# Mutating a nanobody against lactoylglutathione lyase

Target, lactoylglutathione lyase: MINKIHKIGIVTDNIEDAVDFYTQKLGLKVTERFSNEGDEDYVFLDAGGIILELMPQRTMGVAPGVHHISFKVDNLGIATQRLREQGVSITKEPIDVGGDTGISLSFFEGPNNLNLQLYSREERTT

Starting nanobody: DVQLQASGGGSVQAGGSLRLSCVASQNIPYDAVLGWYRQVPGSQRERVALIYYRLISYAGSVEGRFTISRDNAKNSIYLQMNNLKPEDSAVYYCRAWDTGAYWGQGTQVTVSS

This is the structural model for those sequences.
Amino acid sequence: MINKIHKIGIVTDNIEDAVDFYTQKLGLKVTERFSNEGDEDYVFLDAGGIILELMPQRTMGVAPGVHHISFKVDNLGIATQRLREQGVSITKEPIDVGGDTGISLSFFEGPNNLNLQLYSREERTT
Amino acid sequence: DVQLQASGGGSVQAGGSLRLSCVASQNIPYDAVLGWYRQVPGSQRERVALIYYRLISYAGSVEGRFTISRDNAKNSIYLQMNNLKPEDSAVYYCRAWDTGAYWGQGTQVTVSS
């Protein structure tokens, strides 16, 4: 079911300080920055093929720390249904967010109310 | 509960433009899947556009003519509709998809030939 960790999201109270730490002290490289108008940046770093996503606390409105872990699966619908059948709390039902690109995601709650995500990307013909 | 209010509908001639707005009652979470849907009486609601982070997708029938956007400072999402066609006539709804699907009231768009 799970192929690999896709992404780890981390909330920080100072985006640029965190970027400086991960780039300067750990040698990671920024692969993307994103912000909506009026928001601080979200910053994505490559960590050996896994994405570290730095998320601004002001926008997120939660305590700093690891916010979620995203797991890559081959088929999101099947994986989500299997979790549901095992009694896992699905907190966000499967949504196709990539349209024709086949990007889909769902969210579920792990032990200690951990925020977890399933991610898949399938090439689609329709 | 986040409440969403769609507005900006109206009547236009084919080829015209409209901009729909959807204002949320609270800050929209960064991880919200935000979108526009439309419904013609007697049919199911169809997805028109979605935005999640940097990912944007459109229905094939509107691609190149419609643009979804998000303004977090105003807790709003928008749908810019250009080159409108009679088949775009529908009630348009906005949706924020987080821990509870919620449909607000729609706004009517009528495109005359």
């Amino acid at each position: 079911m799970i192929n690999k960790i896709h992404k780890i999201g981390i909330v920080t109270d100072n985006i640029e300080d965190a970027v400086d730490f991960y780039t300067q002290k750990l040698g990671l490289k920024v692969t993307e920055r994103f912000s909506n108008e009026g928001d601080e940046d979200y910053v994505f770093l490559d960590a050996g093929g896994i994405i570290l996503e730095l998320m601004p606390q002001r926008t997120m409105g939660v305590a700093p720390g690891v916010h979620h872990i995203s797991f890559k699966v081959d088929n999101l619908g099947i994986a989500t249904q299997r979790l549901r059948e095992q009694g896992v709390s699905i907190t966000k039902e499967p949504i196709d967010v990539g349209g024709d690109t086949g990007i889909s995601l769902s969210f579920f709650e792990g032990p200690n109310n951990l925020n977890l995500q399933l991610y898949s990307r399938e090439e689609r013909t329709t | 509960d986040v409440q969403l209010q769609a507005s900006g509908g109206g009547s236009v001639q084919a080829g015209g433009s409209l901009r729909l707005s959807c204002v949320a009652s609270q800050n929209i979470p960064y991880d919200a899947v935000l979108g526009w849907y439309r419904q013609v009486p007697g049919s199911q609601r169809e997805r028109v556009a979605l935005i999640y982070y940097r990912l944007i997708s459109y229905a094939g029938s509107v691609e190149g003519r419609f643009t979804i956007s998000r303004d977090n400072a105003k807790n709003s999402i928008y749908l810019q509709m250009n080159n409108l066609k009679p088949e775009d006539s529908a009630v348009y709804y906005c949706r924020a998809w987080d821990t509870g699907a919620y449909w607000g009231q729609g706004t009517q768009v009528t495109v005359s030939s």

The site is a stretch of β-strands bordered by loops and a little helix. At the outset, the binder's CDR1 lays Tyr30 against target Tyr42, Met55, Met60 and His67. CDR2 reaches from target Glu32 and Phe34 across to the loop carrying Val97, while CDR3 rests Trp97 on target Ile95.

All structures and binding changes here come from computational modelling of the interface, not from measurement. Residues are numbered sequentially along each chain, without an antibody numbering scheme.

## 1. Trp97→Tyr

With Trp97→Tyr, the binder ends up with about the same predicted affinity as before. This CDR3 position keeps its contact with target Ile95, and the tyrosine also lies against Glu93 and hydrogen-bonds to the target backbone at Glu93 and Pro94. The new bonds may only repay the cost of displacing water. The starting design remains the current lead.

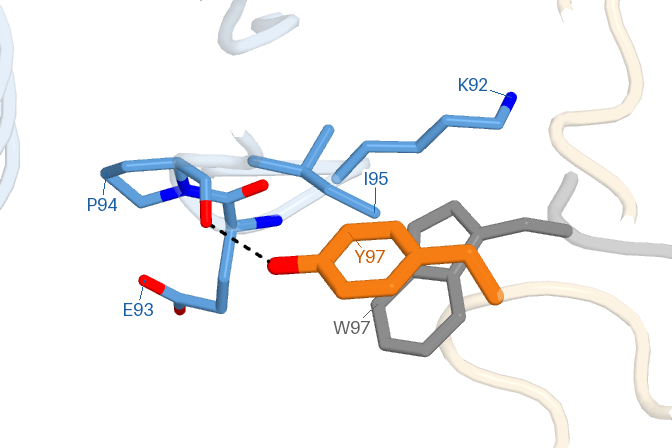
Binder Trp97→Tyr beside target Lys92, Glu93, Pro94 and Ile95, with the old side chain gray, the new one orange and target residues blue. In every panel, a dashed line is a polar contact in that particular model; the text follows the consensus of the predictions, so the two can differ.

## 2. Arg54→Leu

Arg54→Leu makes the nanobody a worse binder in the model. In CDR2, Arg54 lies against target Glu32 and Phe34 and forms a salt bridge with the glutamate. Leucine cannot pair with that charge, a likely reason for the loss, although this candidate cannot be placed reliably on the target. Arginine stays.

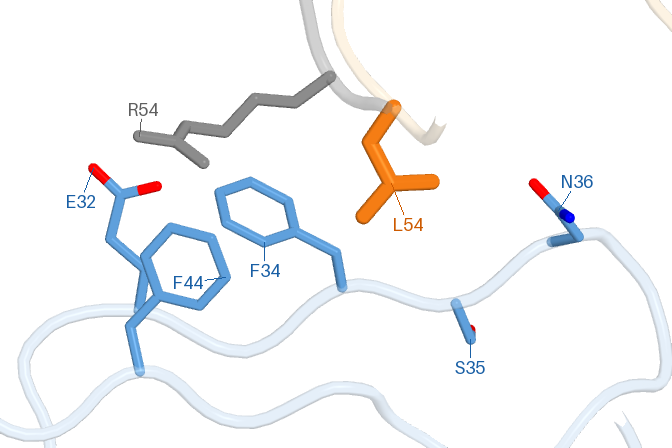
Binder Arg54→Leu near target Glu32, Phe34 and Phe44.

## 3. Asp31→Trp

After Asp31→Trp, the binder is predicted to hold the target far more tightly than the current lead does. The CDR1 aspartate only grazes target Lys92, whereas tryptophan settles against target His67, His68, Phe107 and Gln117. A broad indole plausibly suits this ring-rich patch much better than a small carboxylate.

The binder also shifts. Its Tyr30 leaves target Met60 and His67 for Phe34 and the Ser35 backbone, and its Pro29 takes over the Met60 contact. This candidate becomes the current lead.

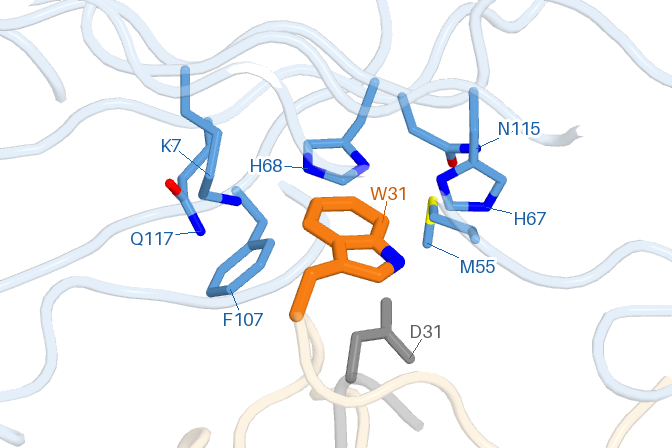
Binder Asp31→Trp with target His67, His68, Phe107 and Gln117.

## 4. Val33→Asp

The candidate with Val33→Asp should bind far less avidly than the current lead. Val33, in CDR1, nestles among target Ile95, Val97 and Phe107. The mutant yields no trustworthy structure, but burying a charge among these nonpolar groups would probably be costly. Valine is retained.

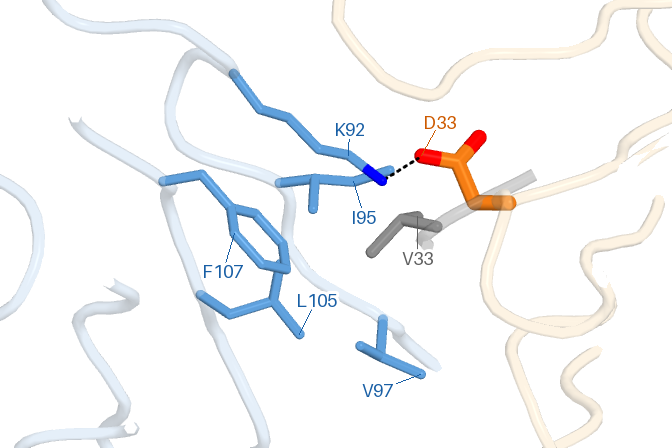
Binder Val33→Asp near target Ile95, Val97 and Phe107.

## 5. Tyr30→Pro and Ala101→Asp

With Tyr30→Pro and Ala101→Asp together, affinity is expected to fall sharply. Proline still touches target Phe34 and Tyr42 but loses the hydrogen bond to the Ser35 backbone. In CDR3, Asp101 merely brushes target Lys92, where alanine has no stable contact. The binder shifts, and its Tyr52 loses a hydrogen bond to target Gln117. This candidate alone cannot divide the blame, and the pair is dropped.

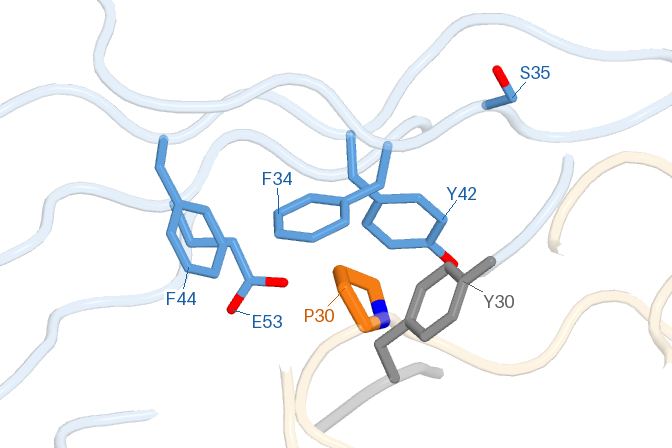
Binder Tyr30→Pro beside target Phe34, Ser35 and Tyr42.

## 6. Tyr30→Trp and Trp31→Gln

Given Tyr30→Trp and Trp31→Gln, the binder ends up with weaker predicted binding. Trp30 reproduces the tyrosine's contacts, but Gln31 meets only target Met60, abandoning His67, His68, Phe107 and Gln117. Vacating that patch is a plausible cause, though the two mutations are not separated here. The current lead stands.

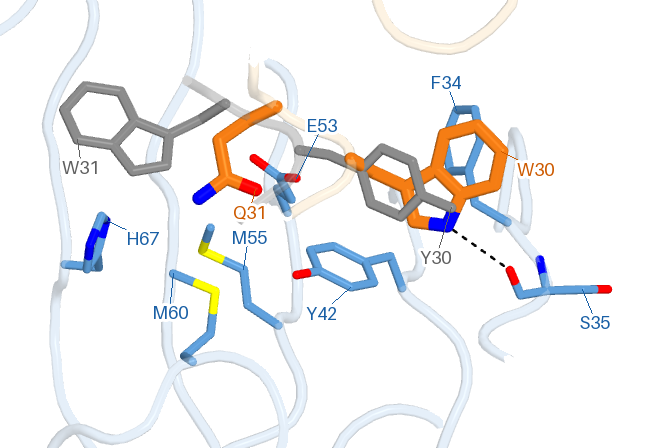
Binder Tyr30→Trp and Trp31→Gln with target Phe34, Tyr42, Met60 and His67.

## 7. Asn27→Thr and Tyr30→Gln

Asn27→Thr and Tyr30→Gln make modelled binding much worse. In CDR1, Asn27 hardly reaches target Thr59, while Tyr30 leans on target Phe34 and Tyr42. Losing that aromatic packing may matter, but the mutant's placement is uncertain and either change could contribute. Neither is kept.

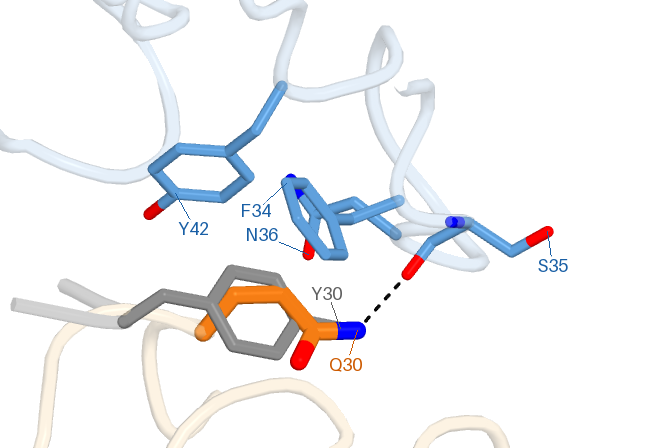
Binder Tyr30→Gln near target Phe34, Ser35, Asn36 and Tyr42.

## 8. Pro29→Leu and Tyr30→Ser

After Pro29→Leu and Tyr30→Ser, the computed grip on the target is far looser than the current lead's. The pair removes both the rigid proline beside target Met60 and the ring beside target Phe34 and Tyr42. CDR1 may lose shape and contact surface together, although no dependable structure is available to show it. The candidate is set aside.

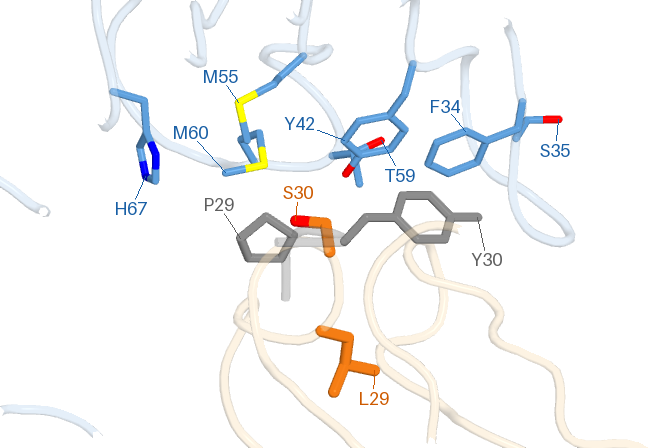
Binder Pro29→Leu and Tyr30→Ser with target Phe34, Tyr42 and Met60.

## 9. Ile56→Thr

The binder with Ile56→Thr should bind more avidly than the current lead. In CDR2, isoleucine makes only glancing contact with target Val97, whereas Thr56 forms a main-chain hydrogen bond with it. Since both partners are backbone atoms, the side chain presumably acts indirectly, perhaps letting this segment sit closer while staying β-branched. Thr56 is carried forward.

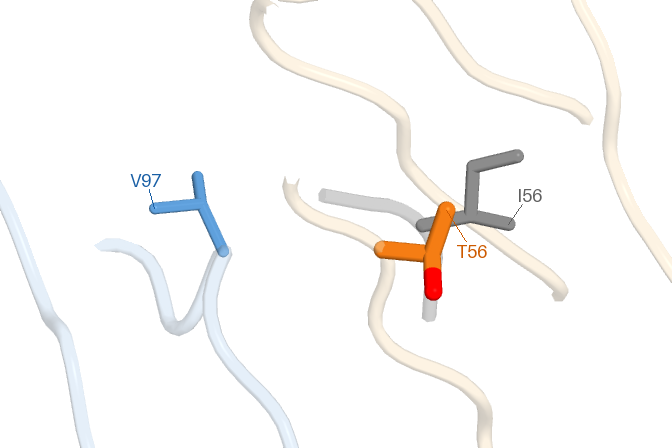
Binder Ile56→Thr beside target Val97.

## 10. Pro29→Ser and Leu55→Asn

With Pro29→Ser and Leu55→Asn, predicted affinity drops steeply. Binder Pro29 covers target Met60, and Leu55 in CDR2 fits against target Val97 and Ile103. Polar replacements probably serve these greasy surfaces poorly, but the new contacts are unresolved and neither mutation is tested alone. Both are discarded.

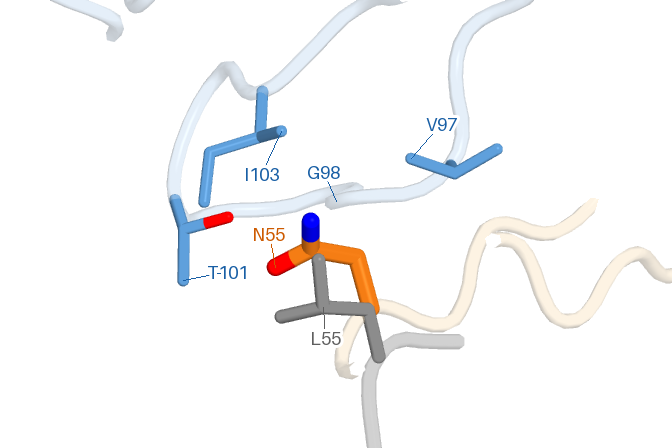
Binder Leu55→Asn, laid onto the earlier design's pose, near target Val97 and Ile103.

## 11. Tyr30→Pro

As for Tyr30→Pro alone, the binder ends up binding far worse in the model. Tyrosine contacts target Phe34 and Tyr42 and hydrogen-bonds to the Ser35 backbone, while the proline mutant finds no convincing position. Proline lacks the aromatic ring and hydroxyl and constrains the loop, any of which could explain the loss. This mutation may also account for candidate 5. Tyrosine stays.

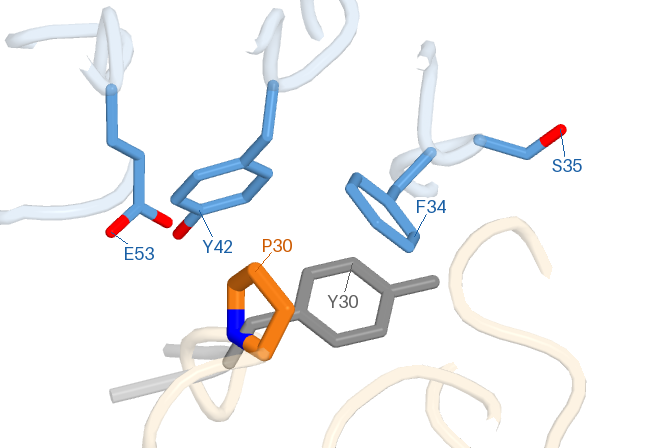
Binder Tyr30→Pro with target Phe34, Ser35, Tyr42 and Glu53.

## 12. Thr99→Arg and Ala101→Asp

Thr99→Arg and Ala101→Asp make predicted binding better. Neither original CDR3 residue engages the target steadily. Arg99 now forms a salt bridge with target Glu109, lies along Asn113, and hydrogen-bonds to the Asn113 backbone and to Asn115. A long, cationic hydrogen-bond donor seems well matched to this polar corner.

Binder Asp101 has no stable partner on the target, but the gain can only be assigned to the pair. Meanwhile, binder Arg95 comes close to the like charge of target Lys92. Both mutations enter the current lead.

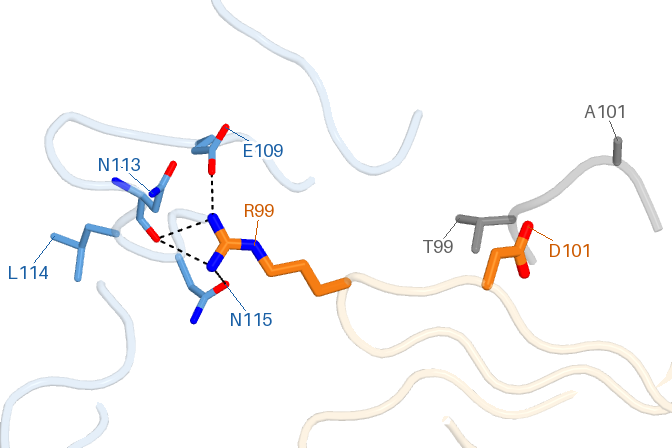
Binder Thr99→Arg and Ala101→Asp, with the old binder laid onto the new pose, near target Glu109, Asn113 and Asn115.

## 13. Trp97→Tyr

After Trp97→Tyr in this background, the binder is expected to hold on more loosely than the current lead does. Trp97 by now rests on target Thr91, Lys92 and Phe107. Tyrosine keeps Phe107 but trades the others for Ile95 and a bond to the Glu93 backbone, while binder Leu55 and Ser57 lose contact with target Val97. The contrast with candidate 1 suggests that the larger ring matters more in its new surroundings. Tryptophan is retained.

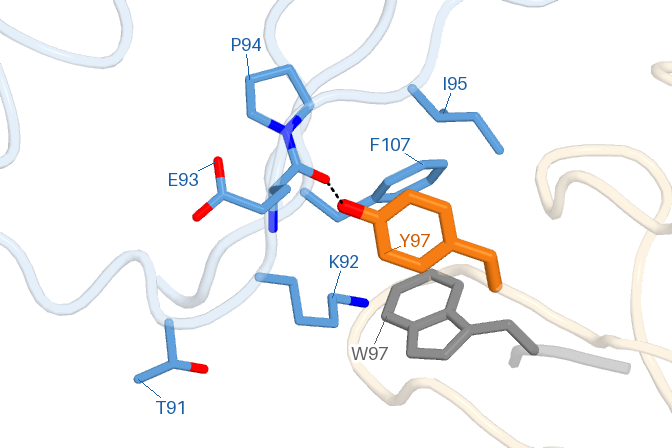
Binder Trp97→Tyr among target Thr91, Lys92, Glu93, Ile95 and Phe107.

## 14. Tyr53→Glu

The candidate with Tyr53→Glu should bind much less avidly than the current lead. The CDR2 tyrosine sits against target Phe34, Phe44 and Glu53, hydrogen-bonding to the last. Glutamate gains a salt bridge to target Lys7 but gives up that packing and approaches the target's own Glu53. Repulsion and lost packing apparently outweigh the ion pair, and the mutation is dropped.

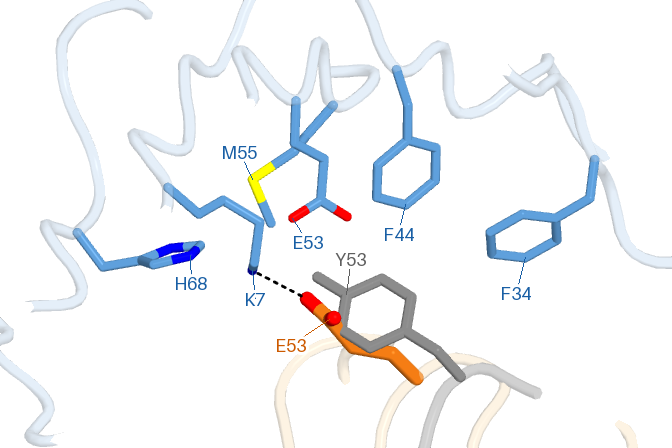
Binder Tyr53→Glu with target Lys7, Phe34, Phe44 and Glu53.

## 15. Tyr52→Arg and Leu55→Asp

With Tyr52→Arg and Leu55→Asp, computed affinity decreases greatly. Binder Tyr52 touches target Val97 and Leu105 and bonds to Gln117, while binder Leu55 covers Val97 and Ile103. Charges probably fit this largely nonpolar surface badly, although the model cannot settle on a bound arrangement and the individual effects are unknown. The current lead is unchanged.

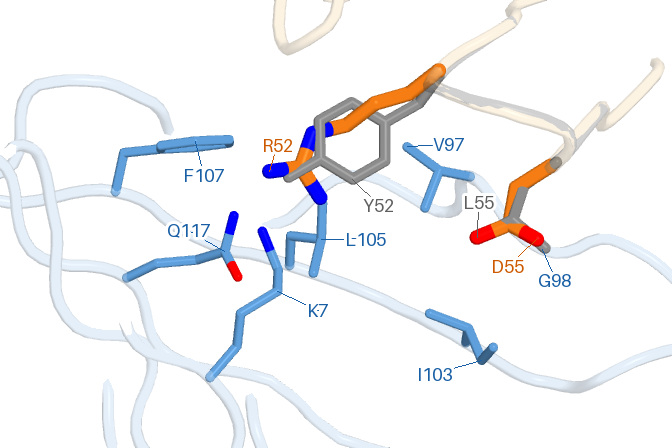
Binder Tyr52→Arg and Leu55→Asp, laid onto the earlier design's pose, near target Val97, Ile103, Leu105 and Gln117.

## 16. Tyr30→Trp

With Tyr30→Trp alone, the binder ends up far weaker in predicted binding. No reliable structure shows what becomes of the contacts with target Phe34, Ser35 and Tyr42. Tryptophan preserves them in candidate 6, where its neighbour is Gln31, so adjacent tryptophans may crowd CDR1, but this is conjecture. Tyr30 remains.

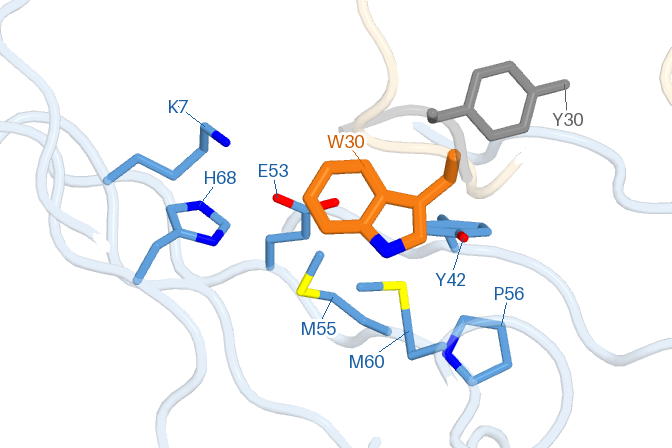
Binder Tyr30→Trp, laid onto the earlier design's pose, near target Tyr42, Glu53, Met55 and Met60.

## 17. Arg95→Asn

Arg95→Asn makes the nanobody a better binder in the model. The CDR3 arginine holds a positive charge near target Lys92. Asparagine makes no lasting target contact itself, but binder Asp101 now forms a salt bridge with that lysine. Removing the arginine appears to relieve repulsion and free the aspartate to pair. This candidate becomes the current lead.

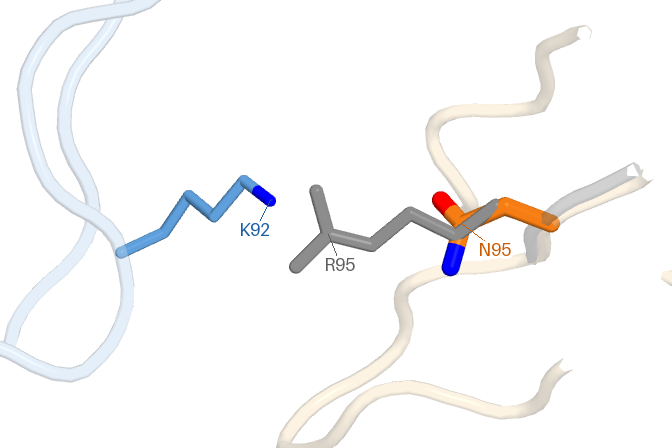
Binder Arg95→Asn near target Lys92.

## 18. Tyr53→Arg

After Tyr53→Arg, the binder is predicted to hold the target far more loosely than the current lead does. Arginine pairs with target Glu53 and hydrogen-bonds to His68, but approaches the positive Lys7 and gives up the packing against Phe34 and Phe44. Binder Tyr30 also loses its hold on target Phe34 and Ser35. Together with candidate 14, this suggests that either charge meets a repelling neighbour here, whereas a neutral ring does not. The mutation is rejected.

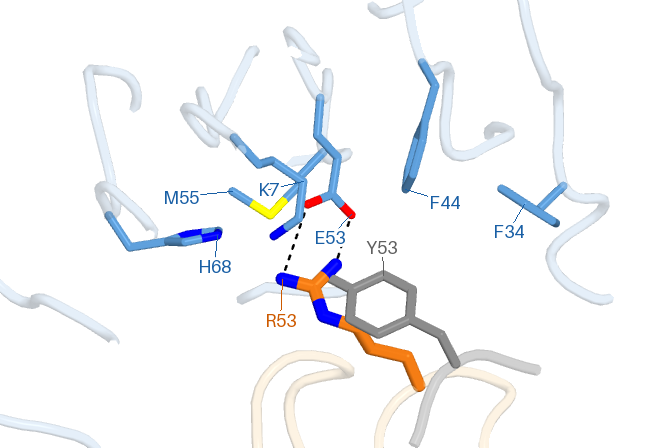
Binder Tyr53→Arg with target Lys7, Phe34, Phe44, Glu53 and His68.

## The final design and the target's preferences

Candidate 17 is the best overall. It carries Asp31→Trp, Ile56→Thr, Arg95→Asn, Thr99→Arg and Ala101→Asp, and is predicted to bind far better than the starting design, through a confidently modelled interface.

Final nanobody: DVQLQASGGGSVQAGGSLRLSCVASQNIPYWAVLGWYRQVPGSQRERVALIYYRLTSYAGSVEGRFTISRDNAKNSIYLQMNNLKPEDSAVYYCNAWDRGDYWGQGTQVTVSS

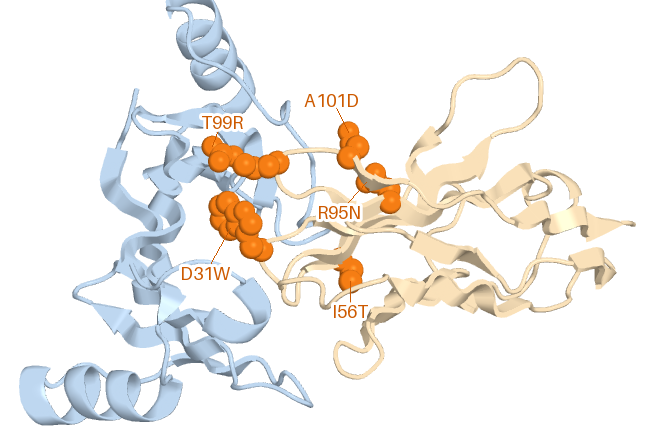
The whole final complex, with the target pale blue, the binder pale orange and the side chains that differ from the start as orange spheres.

The predictions favor an aromatic core in the binder: Trp31 on the target's His67, His68 and Phe107 patch, Tyr30 on Phe34 and Tyr42, Tyr53 on Phe34, Phe44 and Glu53, and Trp97 on Thr91, Lys92 and Phe107. Nonpolar packing by binder Val33 supports this core. Binder Pro29, Tyr52 and Leu55 appear to help too, although the evidence comes only from paired mutations.

Around the core, the predictions favor matched polar groups: binder Arg54 opposite target Glu32, and the combination of Arg99 and Asp101 opposite target Glu109 and Lys92, with a neutral Asn95 nearby and Thr56 in CDR2. They disfavor a charge at binder position 33 or 53, a positive charge beside target Lys92, and proline at binder position 30. Even an exchange of one aromatic ring for another, at binder position 30 or 97, can cost predicted affinity once the surrounding contacts are in place.